The binder covers a surface of the glycine cleavage system H protein made of strands and loops, with some helix at one edge. Exposed valines and a phenylalanine form a hydrophobic patch there, bordered by a run of acidic side chains and a couple of lysines.

Target sequence: MASLLRSMLTRPVFKPTCAARAVVYRRNFTAGNYFLSKKYTEDHEWVLLSDPSKNIATIGITEYAQNALGEVVFVDLPEAETEFETGDVIGAVESVKSASDILSPVSGKVVESNQELSGTPKLINKSAEDDGWICKMEVNDPTQIETLMSKDAYDAYVKGGDH

Starting minibinder, 82 residues: SVQRLLDEFERLLERLIRRGEASEEEWAELRRFIFELSEAPMSPAEAREYQRLLREYRDFRRRVRRRERRREERHHGRRVRQ

Structure prediction before any mutation:
């Protein structure tokens, strides 16, 4: 209490939960490590095993890719129930100046596509790695995702100046 | 006007569909029409026409891209899995 009295003039009790904030940070690391960690490809796709119990992964393009494209005007989405192998073209994202094919990061079958992109392609520019997801796939072998780049590895790859 | 842009987009798209291919400059021109139209207020009738043209654009781009992949497969051998 005496050491907190000095701190109470600065109100560290809420921060006091400086320890509680530290605990929150630790919980975040634990909670997100395997099931909520995105993996990345050299072709600027991301994949997240968003429902591991059903082997469902969510797929999109990276913030780097949307920034490089500029304002998105059209998205070609895959149809549900279509099966793809890794590296197959599943769709495309197009701006005025360029178009980029979307390559499947995994082998599997499309469960659904983000139909909001049909009416609002700019959602990719606003939220490429969250609400701007492209499709969800039932993955044939979810361990395939583990071989892809982490966020840090991907950031280093794009900063390497050759992308 | 919106109707003028729709007419020009349709005319270019139908010409390229009949030809069966497009240059990079022609793809960029089609996407410029899509950009301008996406920013324009439309009547319900104009929006239906625009959505029809977007479906035609998608189908055309898919056909051209499928043809390009078949050429690549012939030059680089068969895909192992199909």
């Amino acid at each position: 209490m005496a050491s907190l009295l000095r701190s109470m003039l600065t109100r560290p009790v809420f921060k006091p939960t400086c320890a509680a904030r530290a605990v929150v940070y630790r919980r975040n690391f634990t909670a997100g490590n395997y099931f909520l960690s995105k993996k990345y490809t050299e072709d600027h796709e991301w994949v997240l095993l968003s429902d591991p119990s059903k082997n469902i992964a969510t797929i999109g393009i990276t913030e780097y890719a949307q920034n490089a494209l500029g304002e998105v005007v059209f998205v070609d989405l895959p149809e549900a129930e279509t099966e793809f192998e890794t590296g197959d073209v599943i769709g495309a994202v197009e701006s005025v100046k360029s178009a980029s094919d979307i390559l499947s990061p995994v082998s599997g079958k499309v469960v659904e596509s983000n139909q909001e992109l049909s009416g609002t392609p700019k959602l990719i520019n606003k939220s490429a790695e969250d609400d701007g997801w492209i499709c969800k796939m039932e993955v044939n072998d979810p361990t395939q995702i583990e071989t892809l780049m982490s966020k840090d590895a991907y950031d280093a790859y794009v900063k390497g100046g050759d992308h | 006007s919106v109707q003028r842009l729709l007419d020009e987009f349709e005319r270019l798209l139908e010409r390229l569909i009949r030809r069966g291919e497009a240059s990079e400059e022609e793809w960029a021109e089609l996407r410029r029409f899509i950009f301008e139209l996406s920013e324009a207020p439309m009547s319900p009738a104009e929006a239906r026409e625009y959505q029809r043209l977007l479906r035609e654009y998608r189908d055309f781009r898919r056909r051209v891209r499928r043809r390009e992949r078949r050429r690549e497969e012939r030059h680089h051998g068969r895909r192992v899995r199909q």

All structures and binding effects described here were computed, and none was measured in an experiment.

In the starting model, helix 2 of the binder laid I34 and F35 against target V73, while its R31 hydrogen-bonded to the backbone of target S95 and V96. In the following loop, E39 paired with target K122. Helix 3 gathered L54, Y57 and R58 around target F74 and presented R58, R61, R62 and R65 to the target's acidic D76, E79, E94 and D101. Each round changed the best design so far, called the template, and was judged against it.

## Round 1: E39->Q and R58->Y

Next to the template, the variant with E39->Q and R58->Y was predicted to bind far worse. Binder E39 had formed a salt bridge with target K122, and binder R58 with target E79. Both replacements are neutral, so lost charge pairing is a plausible cause, but the variant could not be placed reliably, and neither change can be singled out.

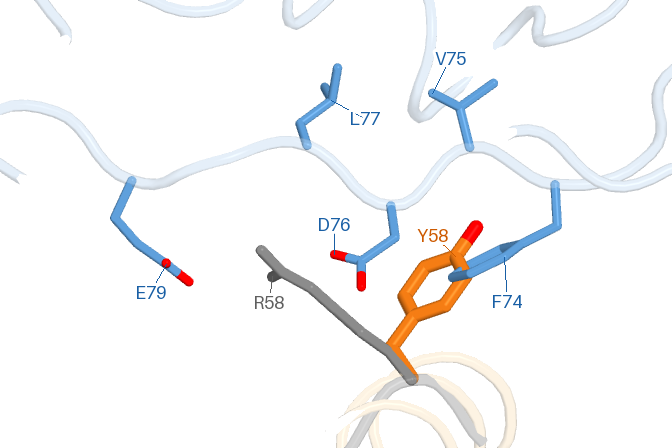
R58->Y overlaid on the earlier pose near target F74, D76 and E79, with the old side chain gray, the new one orange and target residues blue. Dashes in these pictures mark polar contacts in a single prediction; a bond that most other predictions lack is treated as absent in the text.

## Round 2: R62->L

With R62->L, the modelled association seemed to deteriorate sharply. From helix 3, the arginine had bridged target D76 and E79 and hydrogen-bonded to the backbone of L77. Leucine can do neither, which probably explains why no convincing complex emerged.

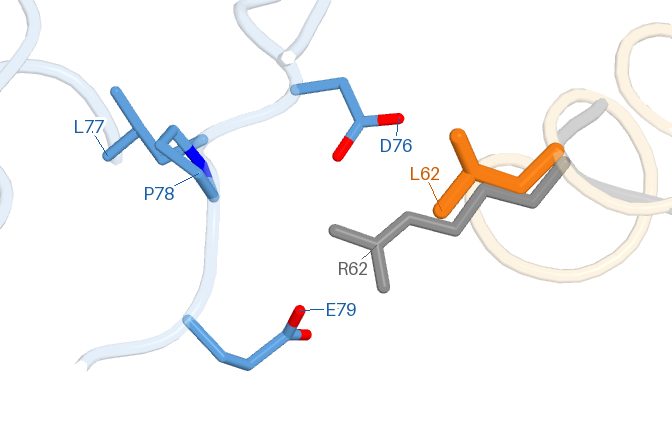
R62->L overlaid on the earlier pose, beside target D76, L77 and E79.

## Round 3: R58->Y and R61->K

Together, R58->Y and R61->K greatly weakened predicted affinity. These helix 3 arginines had paired with target E79 and E94, respectively. Tyrosine drops the charge, while lysine keeps it with less reach, but without a dependable pose their shares of the loss stayed unclear.

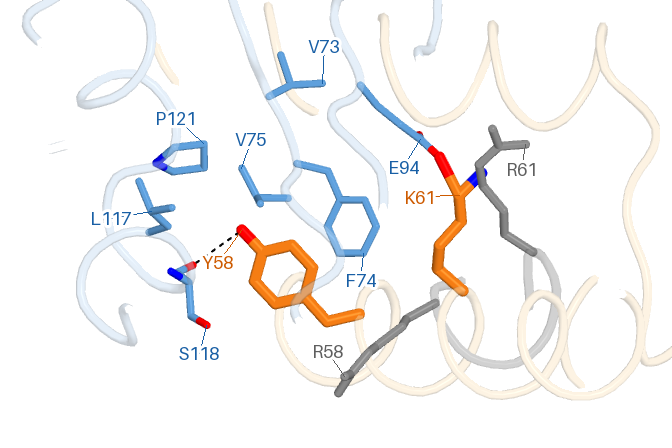
R58->Y and R61->K, with target residues including V73, F74 and E94.

## Round 4: R58->I

Bearing R58->I, the binder was computed to bind much less strongly. The arginine had lain along target F74 and D76 with its tip at E79. No trustworthy pose remained, and here a single change was responsible. Apparently a short, branched hydrophobe cannot replace a long side chain that supplies both packing and charge.

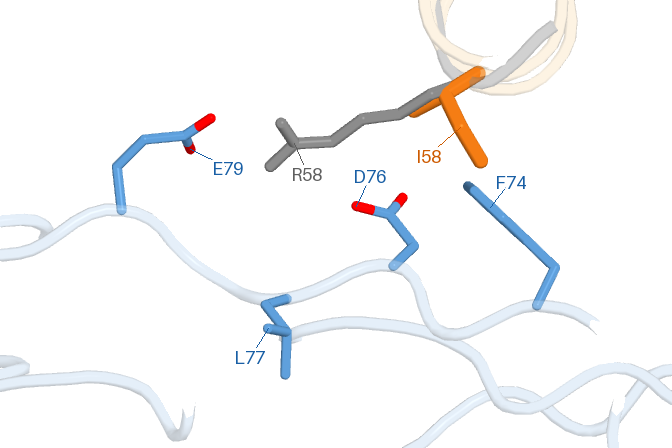
R58->I superposed on the earlier pose, near target F74, D76 and E79.

## Round 5: R58->K and R65->S

Introduced together, R58->K and R65->S were a major setback for predicted binding. Lysine could in principle still pair with target E79, but serine cannot keep the salt bridge that binder R65 made with target D101. The binder's placement became uncertain, and either change may have contributed.

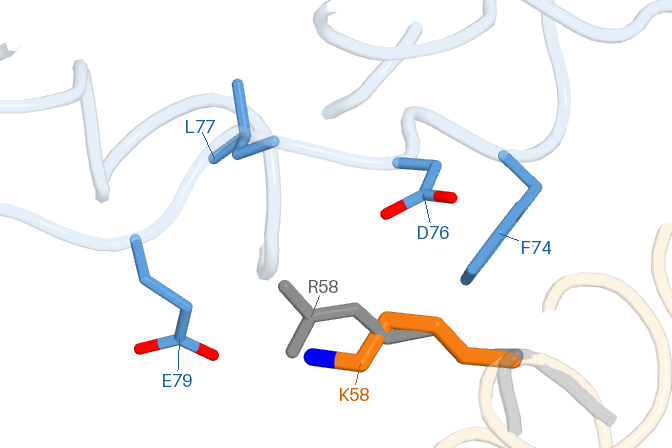
R58->K beside target F74, D76 and E79.

## Round 6: E39->A and Y57->N

In the variant with E39->A and Y57->N, modelled recognition of the target was much poorer. Binder Y57 had rested against target F74 and E94, hydrogen-bonding to the latter. Asparagine is probably too small to fill that space, and alanine gives up the pairing with target K122. The model offered no settled pose to check either idea.

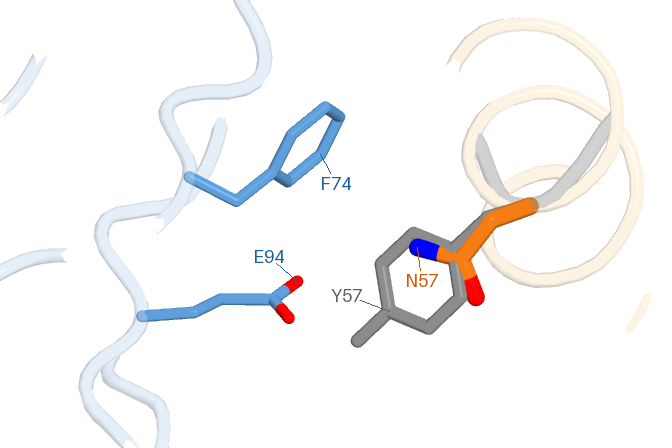
Y57->N laid onto the earlier pose, with target F74 and E94.

## Round 7: R65->K

Compared with the template, the R65->K variant was predicted to bind worse. Lysine kept the salt bridge to target D101, and binder R61 gained one to the same aspartate, so the contacts do not explain the decline. Arginine's broad guanidinium group may simply engage this carboxylate better.

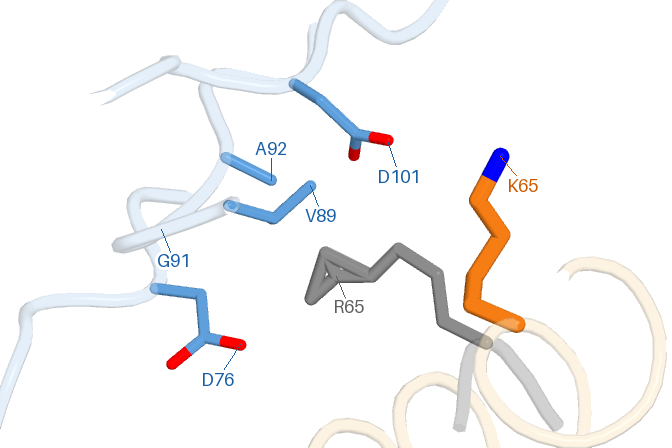
R65->K near target D76, V89 and D101.

## Round 8: S38->Q

With S38->Q, the computed association seemed to improve. The serine, on helix 2, had made no consistent contact, whereas glutamine reached target V73. Its extra length probably let it cover more of the hydrophobic patch while keeping a polar tip. The change was carried forward into the template.

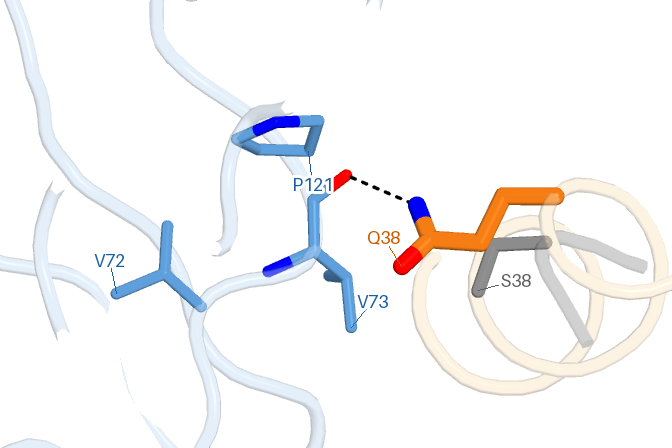
S38->Q with target V72, V73 and P121.

## Round 9: R32->E and R62->E

The pair R32->E and R62->E weakened predicted affinity severely. Binder position 32 only grazed target V96 with either side chain. At binder position 62, glutamate lost the links to target D76, E79 and L77 and put a negative charge beside D76. That reversal is the likelier cause, and new bridges from binder R58 and R65 to D76 did not compensate.

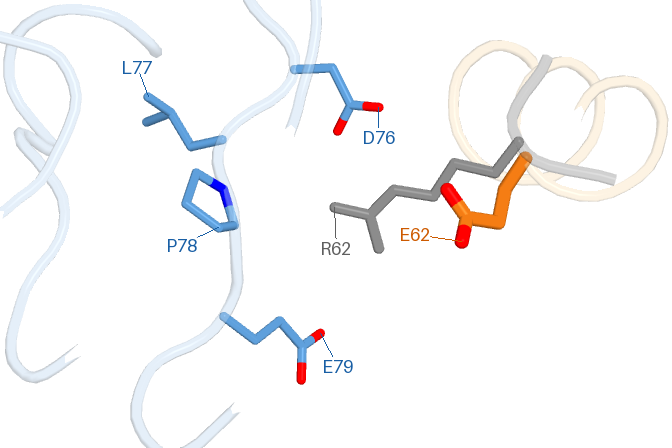
R62->E beside target D76, L77 and E79.

## Round 10: R69->F

Carrying R69->F, the binder was expected to bind with about unchanged strength. The arginine, further along helix 3, had leaned on target V89, and phenylalanine found no lasting partner. That contact seems to have mattered little, and the template kept its arginine.

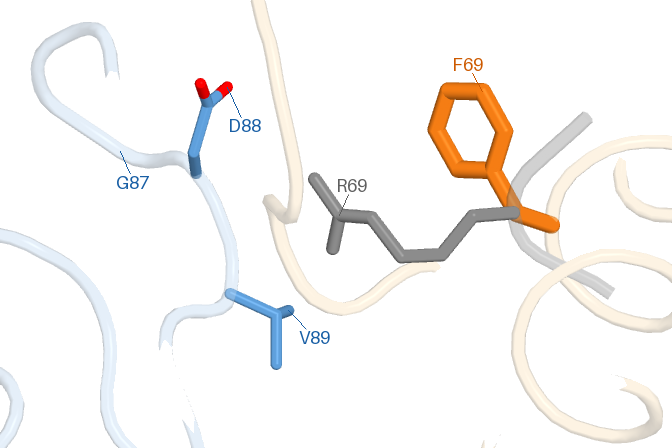
R69->F near target G87, D88 and V89.

## Round 11: I34->V and E39->D

Made together, I34->V and E39->D were a large setback for modelled binding. Valine still touched target V73, aspartate still paired with target K122, and binder R31 gained a hydrogen bond to the backbone of target K97. The contacts leave this result unexplained, though both side chains were shorter and may have fitted less snugly.

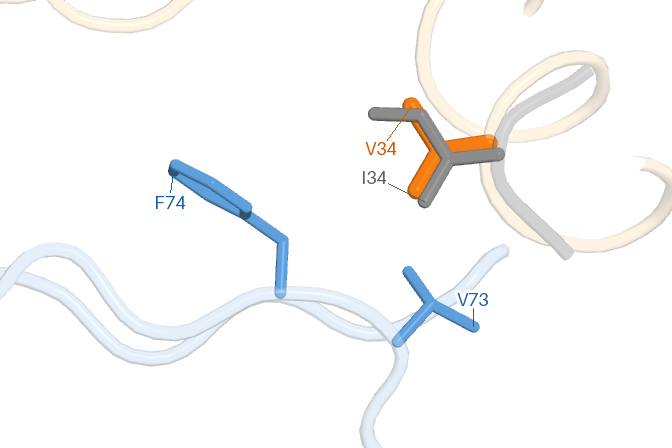
I34->V with target V73 and F74.

## Round 12: R31->M and R58->H

In the variant with R31->M and R58->H, predicted recognition was far poorer. Binder R31 had nestled against target E94, S95, V96 and S98, donating hydrogen bonds to the backbone, which methionine's side chain cannot do. Histidine is short and mostly neutral, an unlikely partner for target E79. No reliable complex formed, and the cost of losing R31 was not isolated.

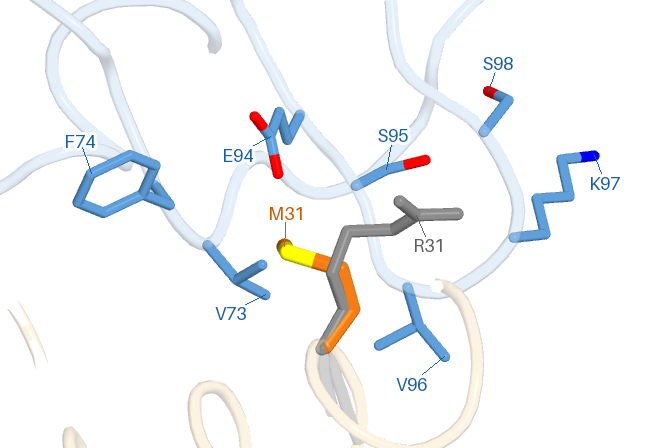
R31->M overlaid on the earlier pose, near target E94, S95, V96 and S98.

## Round 13: A28->Q and R32->Q

Next to the template, the variant with A28->Q and R32->Q was predicted to bind better. On helix 2, A28 had merely brushed target V96, whereas Q28 lay against target K97 and hydrogen-bonded to its backbone. Binder position 32 stayed marginal, and binder R69 gained a salt bridge to target D101. The backbone bond is an attractive explanation, but removing a positive charge near K97 could also have helped. Both changes entered the template.

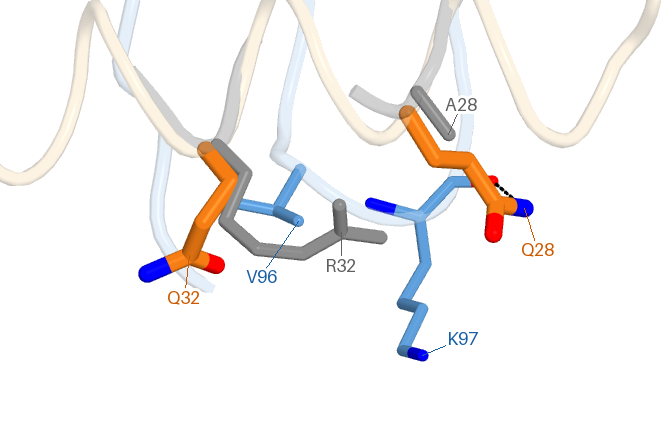
A28->Q and R32->Q beside target V96 and K97.

## Round 14: Q28->E and R58->Y

With Q28->E and R58->Y, the modelled association seemed to deteriorate greatly. Glutamate traded the backbone bond at target K97 for a salt bridge. Tyrosine stayed against target F74 and hydrogen-bonded to D76, but lost the pairing with E79. Binder Q38, R62 and R69 also lost polar contacts, suggesting that the disturbance spread across both helices.

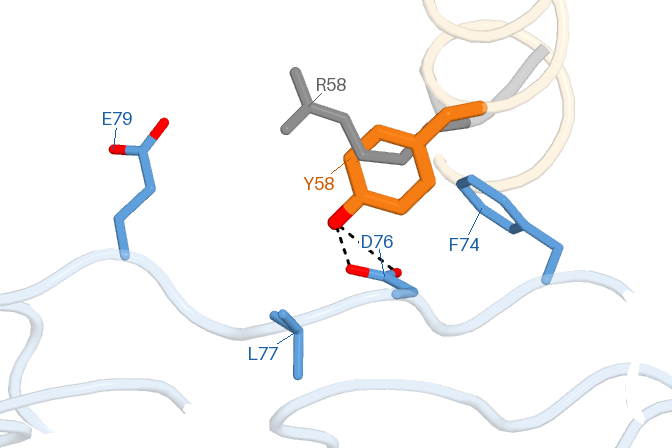
R58->Y among target F74, D76 and E79.

## Round 15: R58->P and R62->Y

Combining R58->P with R62->Y sharply weakened computed affinity. Proline retained only the contact with target F74, tyrosine made no persistent contact, and binder R69 let go of target V89 and D101. Besides the lost salt bridges to target D76 and E79, proline may have distorted helix 3.

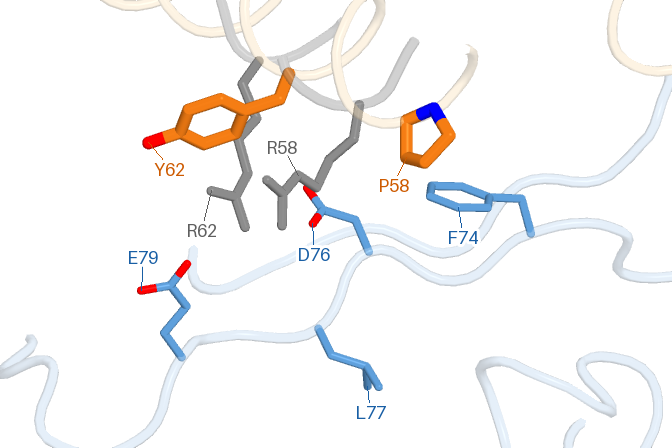
R58->P and R62->Y with target F74, D76, L77 and E79.

## Round 16: F35->A and E39->Y

Bearing F35->A and E39->Y, the binder was predicted to bind more strongly. Alanine kept contact with target V73 but gave up V96. Tyrosine lay against target K122 in place of the salt bridge, removing a negative charge close to target E71. Binder Q38 shifted from target V73 to P121, and binder R61 gained a bridge to target D101.

Relief of repulsion and a smaller residue on helix 2 may together have let this edge settle, although neither change was tried alone. Both were carried forward.

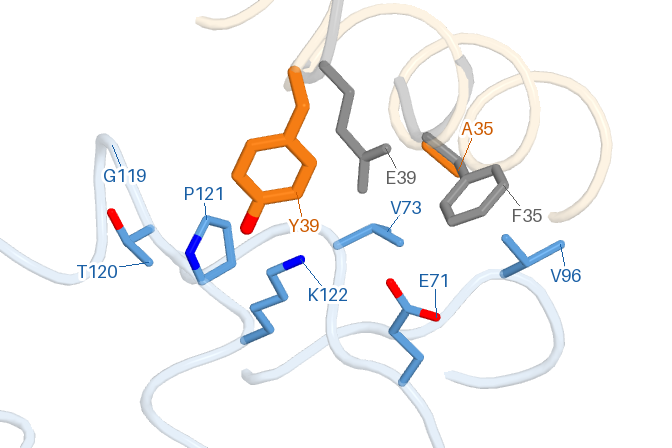
F35->A and E39->Y near target E71, V73, V96, P121 and K122.

## Round 17: Q51->N

Introduced into this binder, Q51->N was roughly neutral for predicted binding. Neither amide made regular contact with the target from this part of helix 3, so there was presumably little to gain or lose. The template kept Q51.

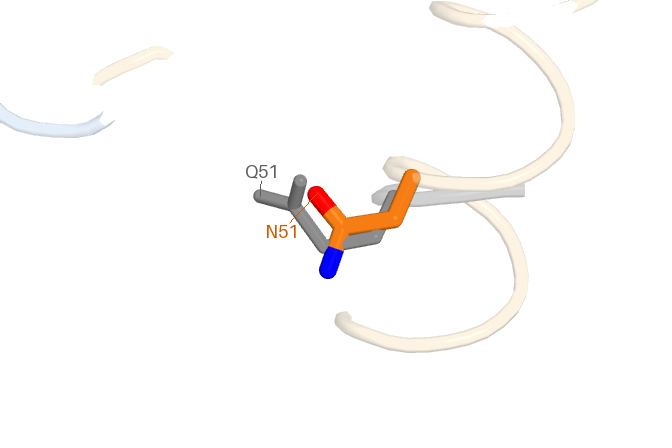
Q51->N, with no target residue near enough to be drawn.

## Round 18: R58->K and E68->R

In the variant with R58->K and E68->R, modelled recognition was poorer. Lysine preserved the contacts with target F74, D76 and E79, and binder position 68 stayed out of the interface. Binder R65 gained contacts with target D76 and V89, while binder R69 lost its bridge to target D101. These exchanges give no clear cause, though the result fits a preference for arginine at 58.

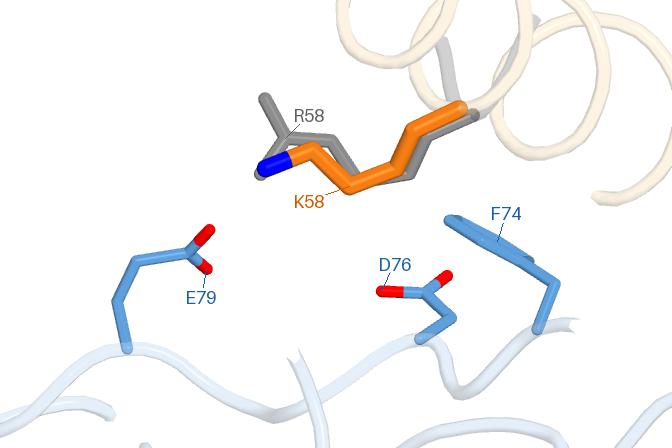
R58->K against target F74, D76 and E79.

## What the target wants

The best design came from round 16 and was predicted to bind far better than the start. It carried A28->Q, R32->Q, F35->A, S38->Q and E39->Y.

Final sequence: SVQRLLDEFERLLERLIRRGEASEEEWQELRQFIAELQYAPMSPAEAREYQRLLREYRDFRRRVRRRERRREERHHGRRVRQ

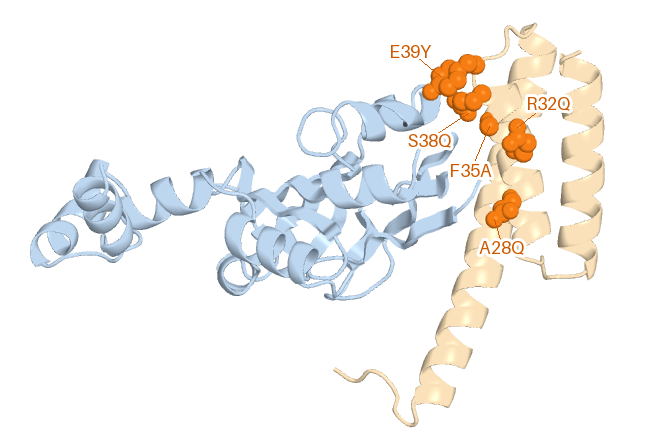
The whole final complex, with the target pale blue, the binder pale orange and side chains that differ from the start as orange spheres.

The predictions favor arginines on helix 3 facing the target's acidic run. Single changes support this at binder R58, which spans target F74 to E79; at R62, which meets target D76 and E79; and at R65, where even lysine fared worse against target D101. Binder Y57 and R61 engage target E94, but were changed only in pairs, and L54, on target F74, went untested. Binder positions 51 and 69 tolerated the replacements tried.

Along helix 2 and the next loop, the favored arrangement keeps R31 on the target backbone and I34 on target V73. It adds glutamines at 28 and 38, long enough in the final model to hydrogen-bond to the target backbone at K97 and at S118 and G119, respectively. With them go a neutral residue at 32, a small one at 35 and a tyrosine at 39 against target K122, all tested in combination.

The predictions argue against replacing the central arginines, placing an acid beside target D76, or shortening binder positions 34 and 39 together.